# Fitting an antibody to a DUF5071 surface

How can a binder cover exposed hydrophobic side chains without stranding the polar groups beside them? This site on a DUF5071 domain-containing protein from Lysinibacillus telephonicus mixes phenylalanines, prolines and an isoleucine with charged residues and a stretch of loop backbone. The binder is an antibody Fv. All structures and binding effects here come from computation, not measurement.

Target: MKYILRKQFEEKHMIEAEKILNHLTLTSDNAEPHLLQLFQLLKDGKISLTNQIAEVMLRFPTEITPFLFDVFGNLEESVDLKAACLQLLVPNVPFFVKIALEDELQRIANNPTEEEKGINLDKKAHEVLNGFI

Starting design: VH: DVQLQESGPSLVKPSQTLSLTCSVTGDSISSGLWSWIRKFPGNRLEYMGYVKNDRKPHYNPSLKSRISITRDTSKNQYYLDLNSVTTEDTATYYCANPPLEYWGQGTLVTVSA VL: DIVLTQSPATLSVTPGNSVSLSCRASQSINVNLHWYQQKSHESPRLLIKFAAQSVSGIPSRFSGSGSGTDFTLSINSVETEDFGMYFCQQMLTPPFTFGGGTKLEIK

Computed backbone of the complex, before any changes:
């Protein structure tokens, strides 16, 4: 019962995300409200940040900048979301966004929480920081 | 509104150090990223480097450590020093801040004996 | 370093006609490309940011497109004040290199 209801809940959110991605692929008009819905689904853990989602998001660097600041400015944020952002978004955002995130990436690399260390987020942050040079 | 203004000599002899000042009004240089760019005769632009906060400056490798970019937050100024200049360093020098939306008016520096 | 190759080097156009200027990057820069105009005796002016985003105060006849390695600046119905130099620049990775420029001149 609970597994079936959870499966239907996950499918609903994936359908919602697909509609958002289709809109953003077809046009840049009125992109911000759709991006905000997508960001909320990601932050609530209702969908995962995939390569397909990241590819679309990277077309909107101005709009994803506050999202990244919110993710990395929140110590309580999901470490899985932080890891996906480090892998799929941060290397390809404008350099000024990278520089603005640098202090938090340095903290993760050098002084990780136990949860962050448990998924090697410190090593991933080191790799990203080495690419800033 | 942010305004940048270059100042310094317009003529420098070969082997000397070229020294320029960028005076900034309308924003504090204690935060942000502050750049030097030059334009050669023939319209080629070269990004020279930047300074950011108290962090180590970043320089274009093509300048082979001849370059130094420093700042004085109390004067709201940042500086370019280019050592051992040759006639090939003759250019118009600009200061700018990211995303390179604000540029100084530029100052022509001629390197000639 | 990321090399930006602009073409053509010179573009002659009659006012009223439309033109496209090309910038090609030596490796993918996603949308981290900016376009500048520089007229004689003036500082560069930012026209287009992030490949396709408009800049406040820039006429709507200027537009940009592209991502990855191939980028285009389009000028719809060129006006006499548009003649001058056009540069692309990447700001994904230092050094923030510029293209060699395209000169837009009256035919």
């Amino acid at each position: 019962m609970k597994y079936i209801l959870r499966k239907q809940f996950e499918e609903k959110h994936m359908i919602e995300a697909e509609k958002i991605l289709n809109h953003l692929t077809l046009t840049s008009d009125n992109a911000e409200p759709h991006l905000l819905q997508l960001f909320q689904l990601l932050k609530d853990g209702k969908i995962s940040l995939t390569n397909q989602i990241a590819e679309v998001m990277l077309r909107f660097p101005t709009e994803i900048t506050p999202f990244l600041f919110d993710v990395f400015g929140n110590l309580e944020e999901s470490v899985d979301l932080k890891a996906a952002c480090l892998q799929l978004l941060v290397p390809n955002v404008p350099f000024f966004v990278k520089i603005a995130l640098e202090d938090e990436l340095q903290r993760i690399a050098n002084n990780p929480t136990e949860e962050e260390k448990g998924i090697n987020l410190d090593k991933k942050a080191h790799e990203v920081l080495n690419g800033f040079i | 509104d942010v305004q940048l203004q270059e100042s310094g000599p317009s003529l420098v002899k070969p082997s000397q150090t070229l020294s320029l000042t960028c005076s900034v009004t309308g924003d504090s240089i204690s935060s942000g990223l502050w750049s030097w760019i030059r334009k050669f005769p023939g319209n080629r632009l070269e990004y020279m480097g930047y300074v950011k906060n108290d962090r180590k400056p970043h320089y274009n490798p093509s300048l082979k450590s001849r370059i130094s970019i420093t700042r004085d937050t109390s004067k709201n100024q940042y500086y370019l020093d280019l050592n051992s200049v040759t006639t090939e360093d003759t250019a118009t020098y600009y200061c700018a801040n990211p995303p390179l939306e604000y540029w100084g008016q530029g100052t022509l520096v001629t390197v000639s004996a | 370093d990321i090399v930006l190759t602009q073409s053509p080097a010179t573009l002659s156009v009659t006012p009223g006609n439309s033109v496209s200027l090309s910038c090609r990057a030596s490796q993918s820069i996603n949308v981290n490309l900016h376009w500048y105009q520089q007229k004689s005796h003036e500082s560069p002016r930012l026209l287009i940011k992030f490949a396709a985003q408009s800049v406040s105060g820039i006429p709507s006849r200027f537009s940009g497109s592209g991502s990855g390695t191939d980028f285009t600046l389009s000028i719809n119905s060129v006006e006499t004040e548009d003649f001058g130099m056009y540069f692309c620049q990447q700001m994904l990775t230092p050094p923030f290199t510029f293209g060699g420029g395209t000169k837009l001149e009256i035919k």

Numbering is sequential along each chain. Antibody residues carry HC (heavy chain) or LC (light chain), and all others belong to the target. Each step modifies the best design so far and is compared with it.

## 1. What does LC P94S + LC F96Y do?

The pair is predicted to weaken binding greatly. Both original CDR-L3 residues rest against Phe95, and the variant has no reliable pose. Added hydroxyls may suit this aromatic contact poorly, but the step cannot separate the changes.

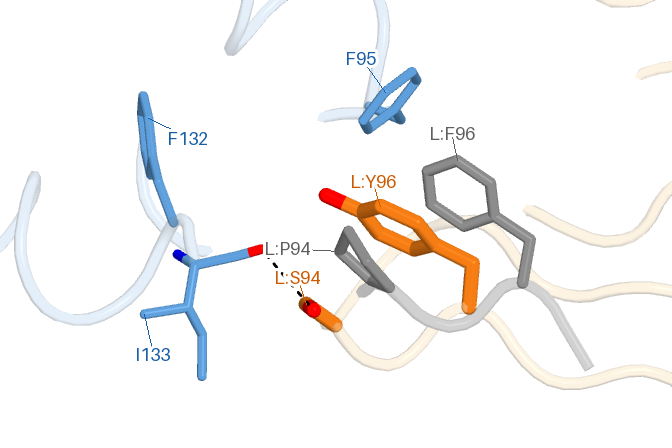
LC P94S + LC F96Y near target Phe95, Phe132 and Ile133, with old side chains gray, new ones orange and the target blue. Here and below, any dashes link polar atoms that lie close in one sampled model; the discussion ignores those that don't recur across predictions.

## 2. How does HC P98S + LC N30G + LC L92N fare?

Predicted binding is sharply reduced, with no dependable pose. Originally, HC Pro98 grazes Phe96, LC Asn30 hydrogen-bonds to Asn92, and LC Leu92 lies against Asn92 while making a backbone hydrogen bond to Lys98. Any of the changes could be responsible.

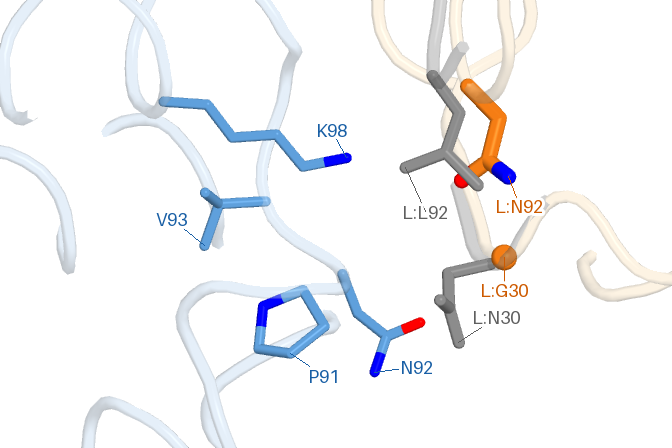
LC L92N + LC N30G, overlaid on the earlier pose, near target Asn92 and Lys98.

## 3. What about LC F96Y alone?

This variant is expected to be a much weaker binder, and its placement is uncertain. Tyrosine keeps the ring that meets Phe95, so the added hydroxyl may be hard to accommodate among the starting design's side chains.

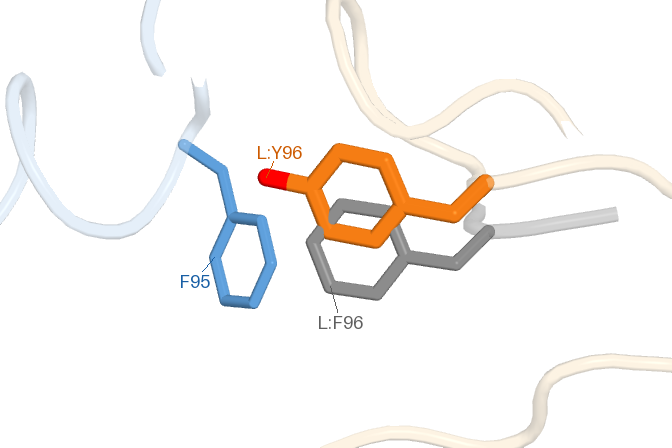
LC F96Y beside target Phe95.

## 4. What follows from LC L92E?

The change is predicted to impair binding severely, leaving no convincing pose. Glutamate might seem a partner for Lys98, but the existing hydrogen bond there involves backbone. Leucine's nonpolar bulk against Asn92 probably matters more.

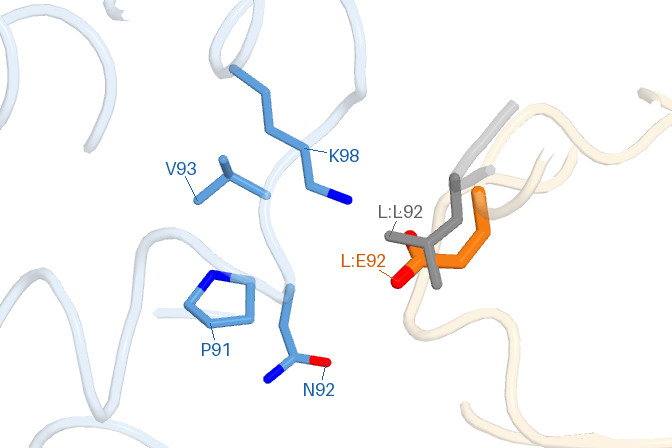
LC L92E, overlaid on the earlier pose, near target Asn92 and Lys98.

## 5. What is the effect of LC M91L?

Predicted binding is improved, and the change is carried forward. This CDR-L3 position keeps its backbone-to-backbone hydrogen bond with Phe95. It loses contact with Phe96, while LC Asn32 gains contact with Pro94. The shorter, branched leucine may let neighbouring residues settle closer.

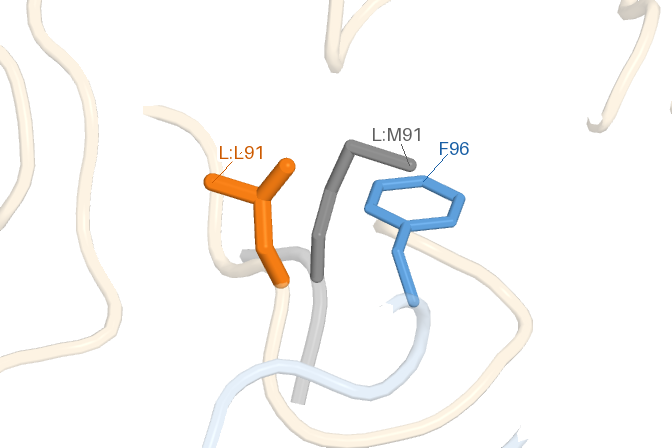
LC M91L beside target Phe96.

## 6. How does LC F50A compare?

It is predicted to weaken binding. The CDR-L2 ring spans Pro61 and Pro94, whereas alanine reaches only Pro61. HC Pro98 now meets Phe96 and LC Gln53 hydrogen-bonds to Glu63, but these gains apparently cannot replace an aromatic face laid across prolines.

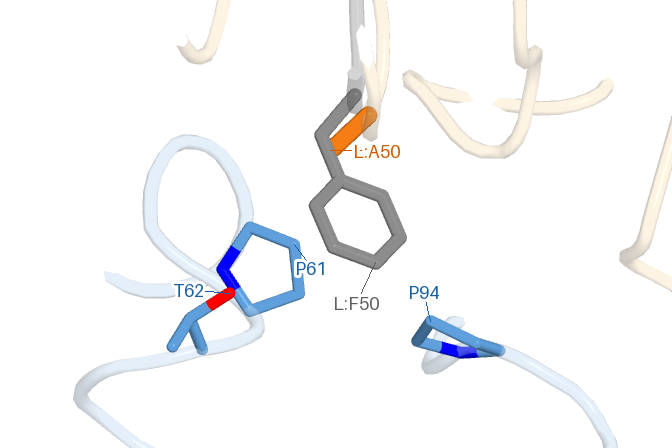
LC F50A near target Pro61, Thr62 and Pro94.

## 7. What happens with LC N32K?

A far weaker binder is expected, with no trustworthy pose. LC Asn32, in CDR-L1, hydrogen-bonds to the backbone of Asn92 and sits against Pro94. Lysine can donate hydrogen bonds too, but is probably too long for this spacing.

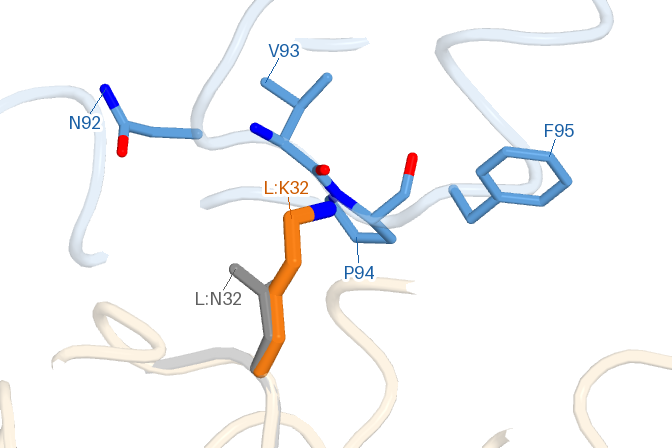
LC N32K, overlaid on the earlier pose, near target Asn92 and Pro94.

## 8. And with LC N32Y?

Predicted binding is again greatly reduced, and the pose is unresolved. A ring could in principle cover Pro94, but tyrosine likely crowds the loop and cannot reproduce the short amide's bond to the Asn92 backbone.

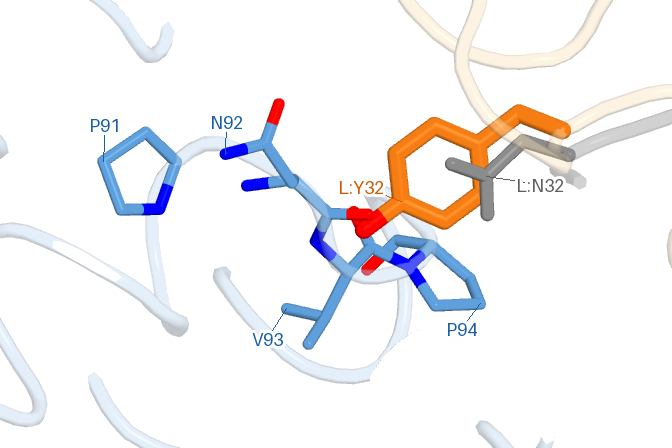
LC N32Y, overlaid on the earlier pose, near target Asn92 and Pro94.

## 9. What does LC P94V do?

It is predicted to strengthen binding and joins the best design so far. Valine touches Phe95 just as proline does, so the contacts do not explain the gain. A closer nonpolar fit or a more relaxed CDR-L3 backbone is possible.

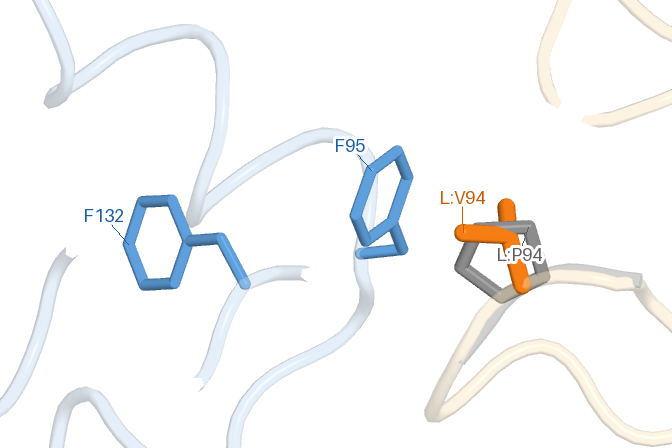
LC P94V near target Phe95 and Phe132.

## 10. How does LC L92N fare alone?

On its own it is predicted to impair binding severely, with no reliable pose. Like glutamate, asparagine is a polar replacement for the leucine lying against Asn92, which suggests a need for nonpolar packing. This change may also account for step 2.

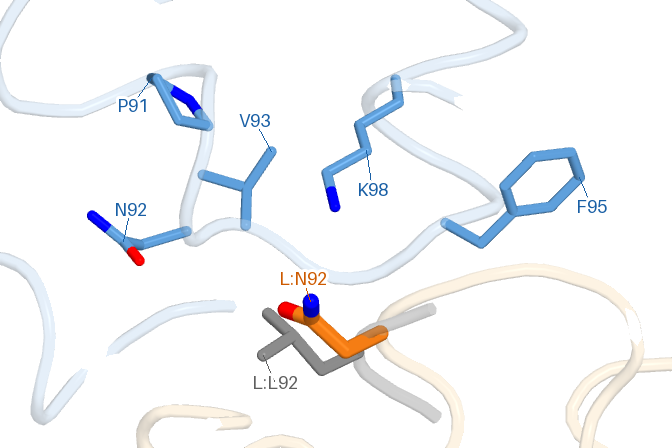
LC L92N near target Asn92 and Lys98.

## 11. What comes of HC L33M + HC K52F + LC F96Y?

The combination is expected to be a stronger binder, and all three changes stay. In CDR-H2, HC Phe52 covers Ala100 as well as the Ile99 that lysine reaches, plausibly a better match for this nonpolar patch. HC Met33 keeps leucine's contact with Phe96 but loses Ile99, and HC Arg55 gains a hydrogen bond to the Ile99 backbone.

LC Tyr96 rests on Phe95. Its contrast with step 3 suggests that its effect depends on its neighbours, though no single change can take the credit.

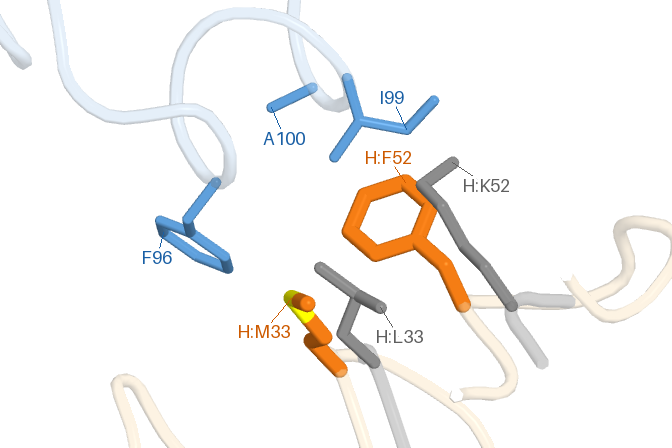
HC L33M + HC K52F near target Phe96, Ile99 and Ala100.

## 12. What is the result of HC P98S + HC P99D?

The pair is predicted to improve binding and is retained. Neither CDR-H3 proline touches the target steadily by now, whereas both replacements meet Phe96. HC Met33 also reaches Phe95, although HC Arg55 loses its bond to the Ile99 backbone. Polar residues are unusual partners for a phenyl ring, so the benefit may come from freeing the loop.

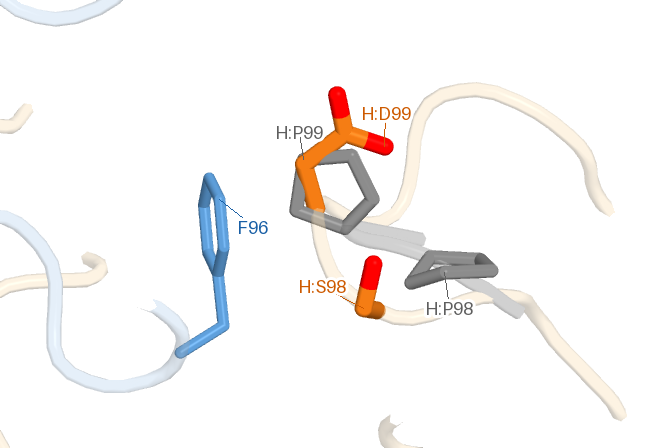
HC P98S + HC P99D beside target Phe96.

## 13. How does LC F50W + LC Y96G compare?

Predicted binding is strongly reduced. Tryptophan keeps phenylalanine's contacts with Pro61, Pro94 and Phe96 and adds a hydrogen bond to Thr62, but glycine hardly reaches Phe95. HC Tyr47 and LC Leu91 now pack against Phe95, while HC Ser98 and HC Asp99 lose Phe96. A cavity left by tyrosine is a plausible cause, though tryptophan's bulk may contribute.

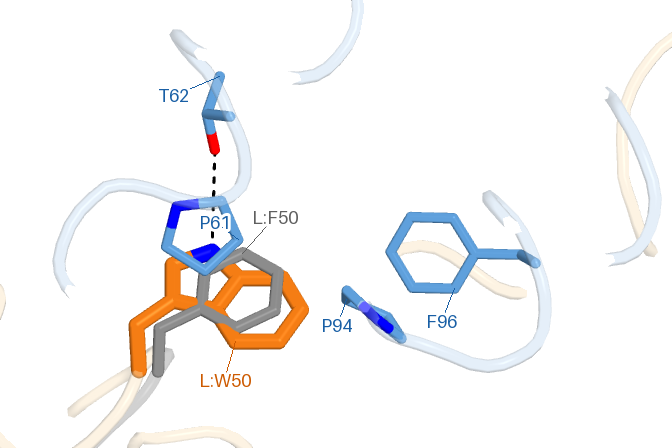
LC F50W near target Pro61, Thr62, Pro94 and Phe96.

## 14. What does HC S98R do?

Predicted binding is essentially unchanged, so serine stays. Arginine also lies against Phe96. HC Arg55 regains its bond to the Ile99 backbone, but LC Phe50 loses Phe96, and LC Leu91 loses Pro94 and Phe96. The gains and losses may cancel.

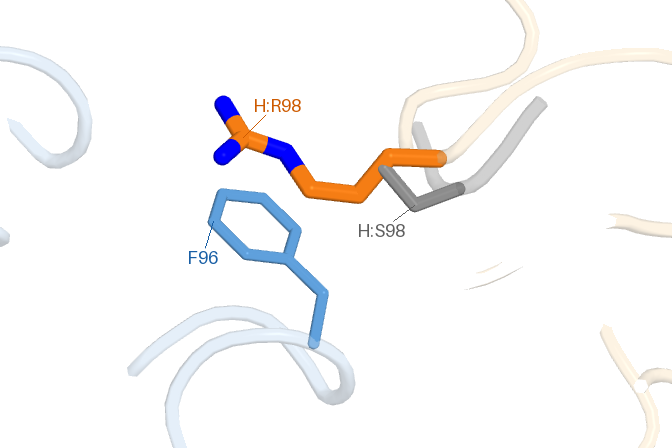
HC S98R beside target Phe96.

## 15. What follows from HC Y50K + HC F52D + HC R55I?

These CDR-H2 changes are predicted to weaken binding drastically. HC Lys50 keeps Phe95 but loses Ile99. HC Asp52 only brushes Ile99 and gives up Ala100. HC Ile55 cannot form arginine's salt bridges with Glu102 and Asp103, and HC Asp54 now sits near the like-charged Asp103. Nonpolar cover and charge pairing deteriorate together, so their shares are unknown.

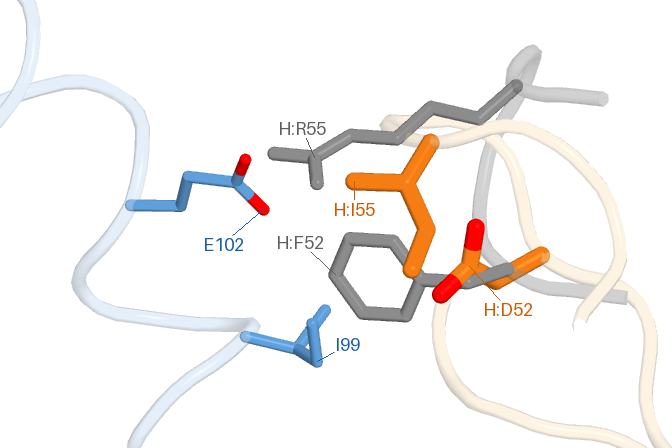
HC F52D + HC R55I near target Ile99 and Glu102, with the old binder overlaid on the new pose.

## 16. How does HC R55K + HC S98N + LC N32L fare?

This is expected to be a much weaker binder, and it adopts a different pose. HC Lys55 leaves Glu102 and Asp103 to graze Asn130 and Phe132, and HC Asn98 scarcely meets Phe96. LC Leu32 touches Pro94 and Val97 but lacks the hydrogen bond to the Asn92 backbone. Losing polar anchors may let the antibody shift, though no change is isolated.

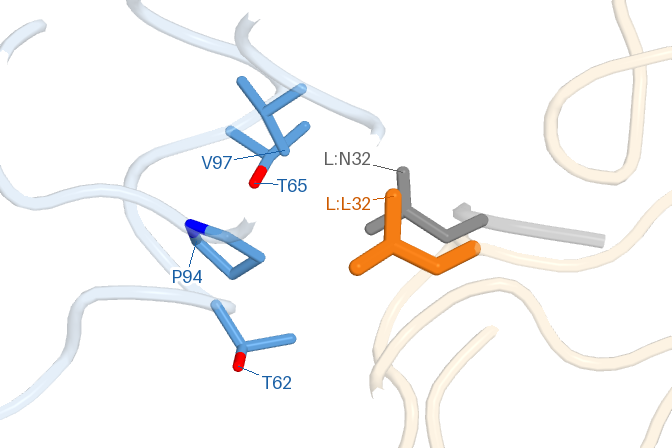
LC N32L near target Thr62, Thr65, Pro94 and Val97, with the old binder overlaid on the new pose.

## What the predictions favor

The best design comes from step 12 and carries HC L33M + HC K52F + HC P98S + HC P99D + LC M91L + LC P94V + LC F96Y. It is expected to be a far stronger binder than the starting design, and its modelled interface is confident.

Final design: VH: DVQLQESGPSLVKPSQTLSLTCSVTGDSISSGMWSWIRKFPGNRLEYMGYVFNDRKPHYNPSLKSRISITRDTSKNQYYLDLNSVTTEDTATYYCANSDLEYWGQGTLVTVSA VL: DIVLTQSPATLSVTPGNSVSLSCRASQSINVNLHWYQQKSHESPRLLIKFAAQSVSGIPSRFSGSGSGTDFTLSINSVETEDFGMYFCQQLLTVPYTFGGGTKLEIK

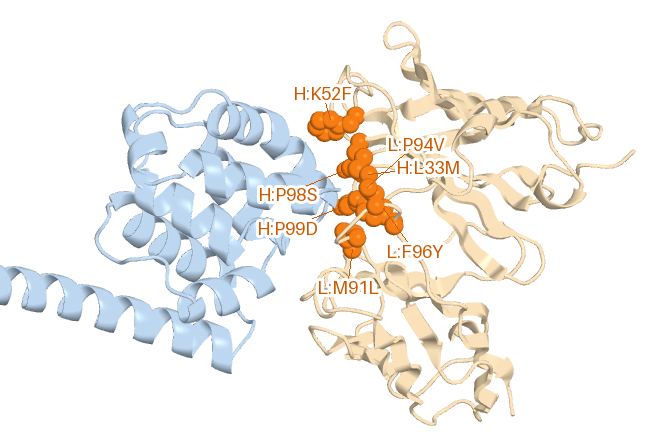
The final complex, with the target pale blue, the binder pale orange and changed side chains as orange spheres.

The predictions favor nonpolar cover around Phe95 and Phe96, supplied by LC Leu91, LC Val94, HC Met33 and aromatic rings at HC 50 and LC 96. Tyrosine at LC 96 is tolerated only alongside other changes. LC Phe50 spans the target's prolines, HC Phe52 covers Ile99 and Ala100, and a proline-free pair at HC 98 and 99 reaches Phe96.

At the edges, they favor a compact asparagine at LC 32 for the Asn92 backbone, leucine at LC 92, and arginine at HC 55 facing Glu102 and Asp103. They argue against long or bulky residues at LC 32, polar replacements at LC 92 and trimming LC 50 to alanine. Less certainly, since those changes come in groups, they discourage removing the ring at LC 96 or putting charges against Ile99.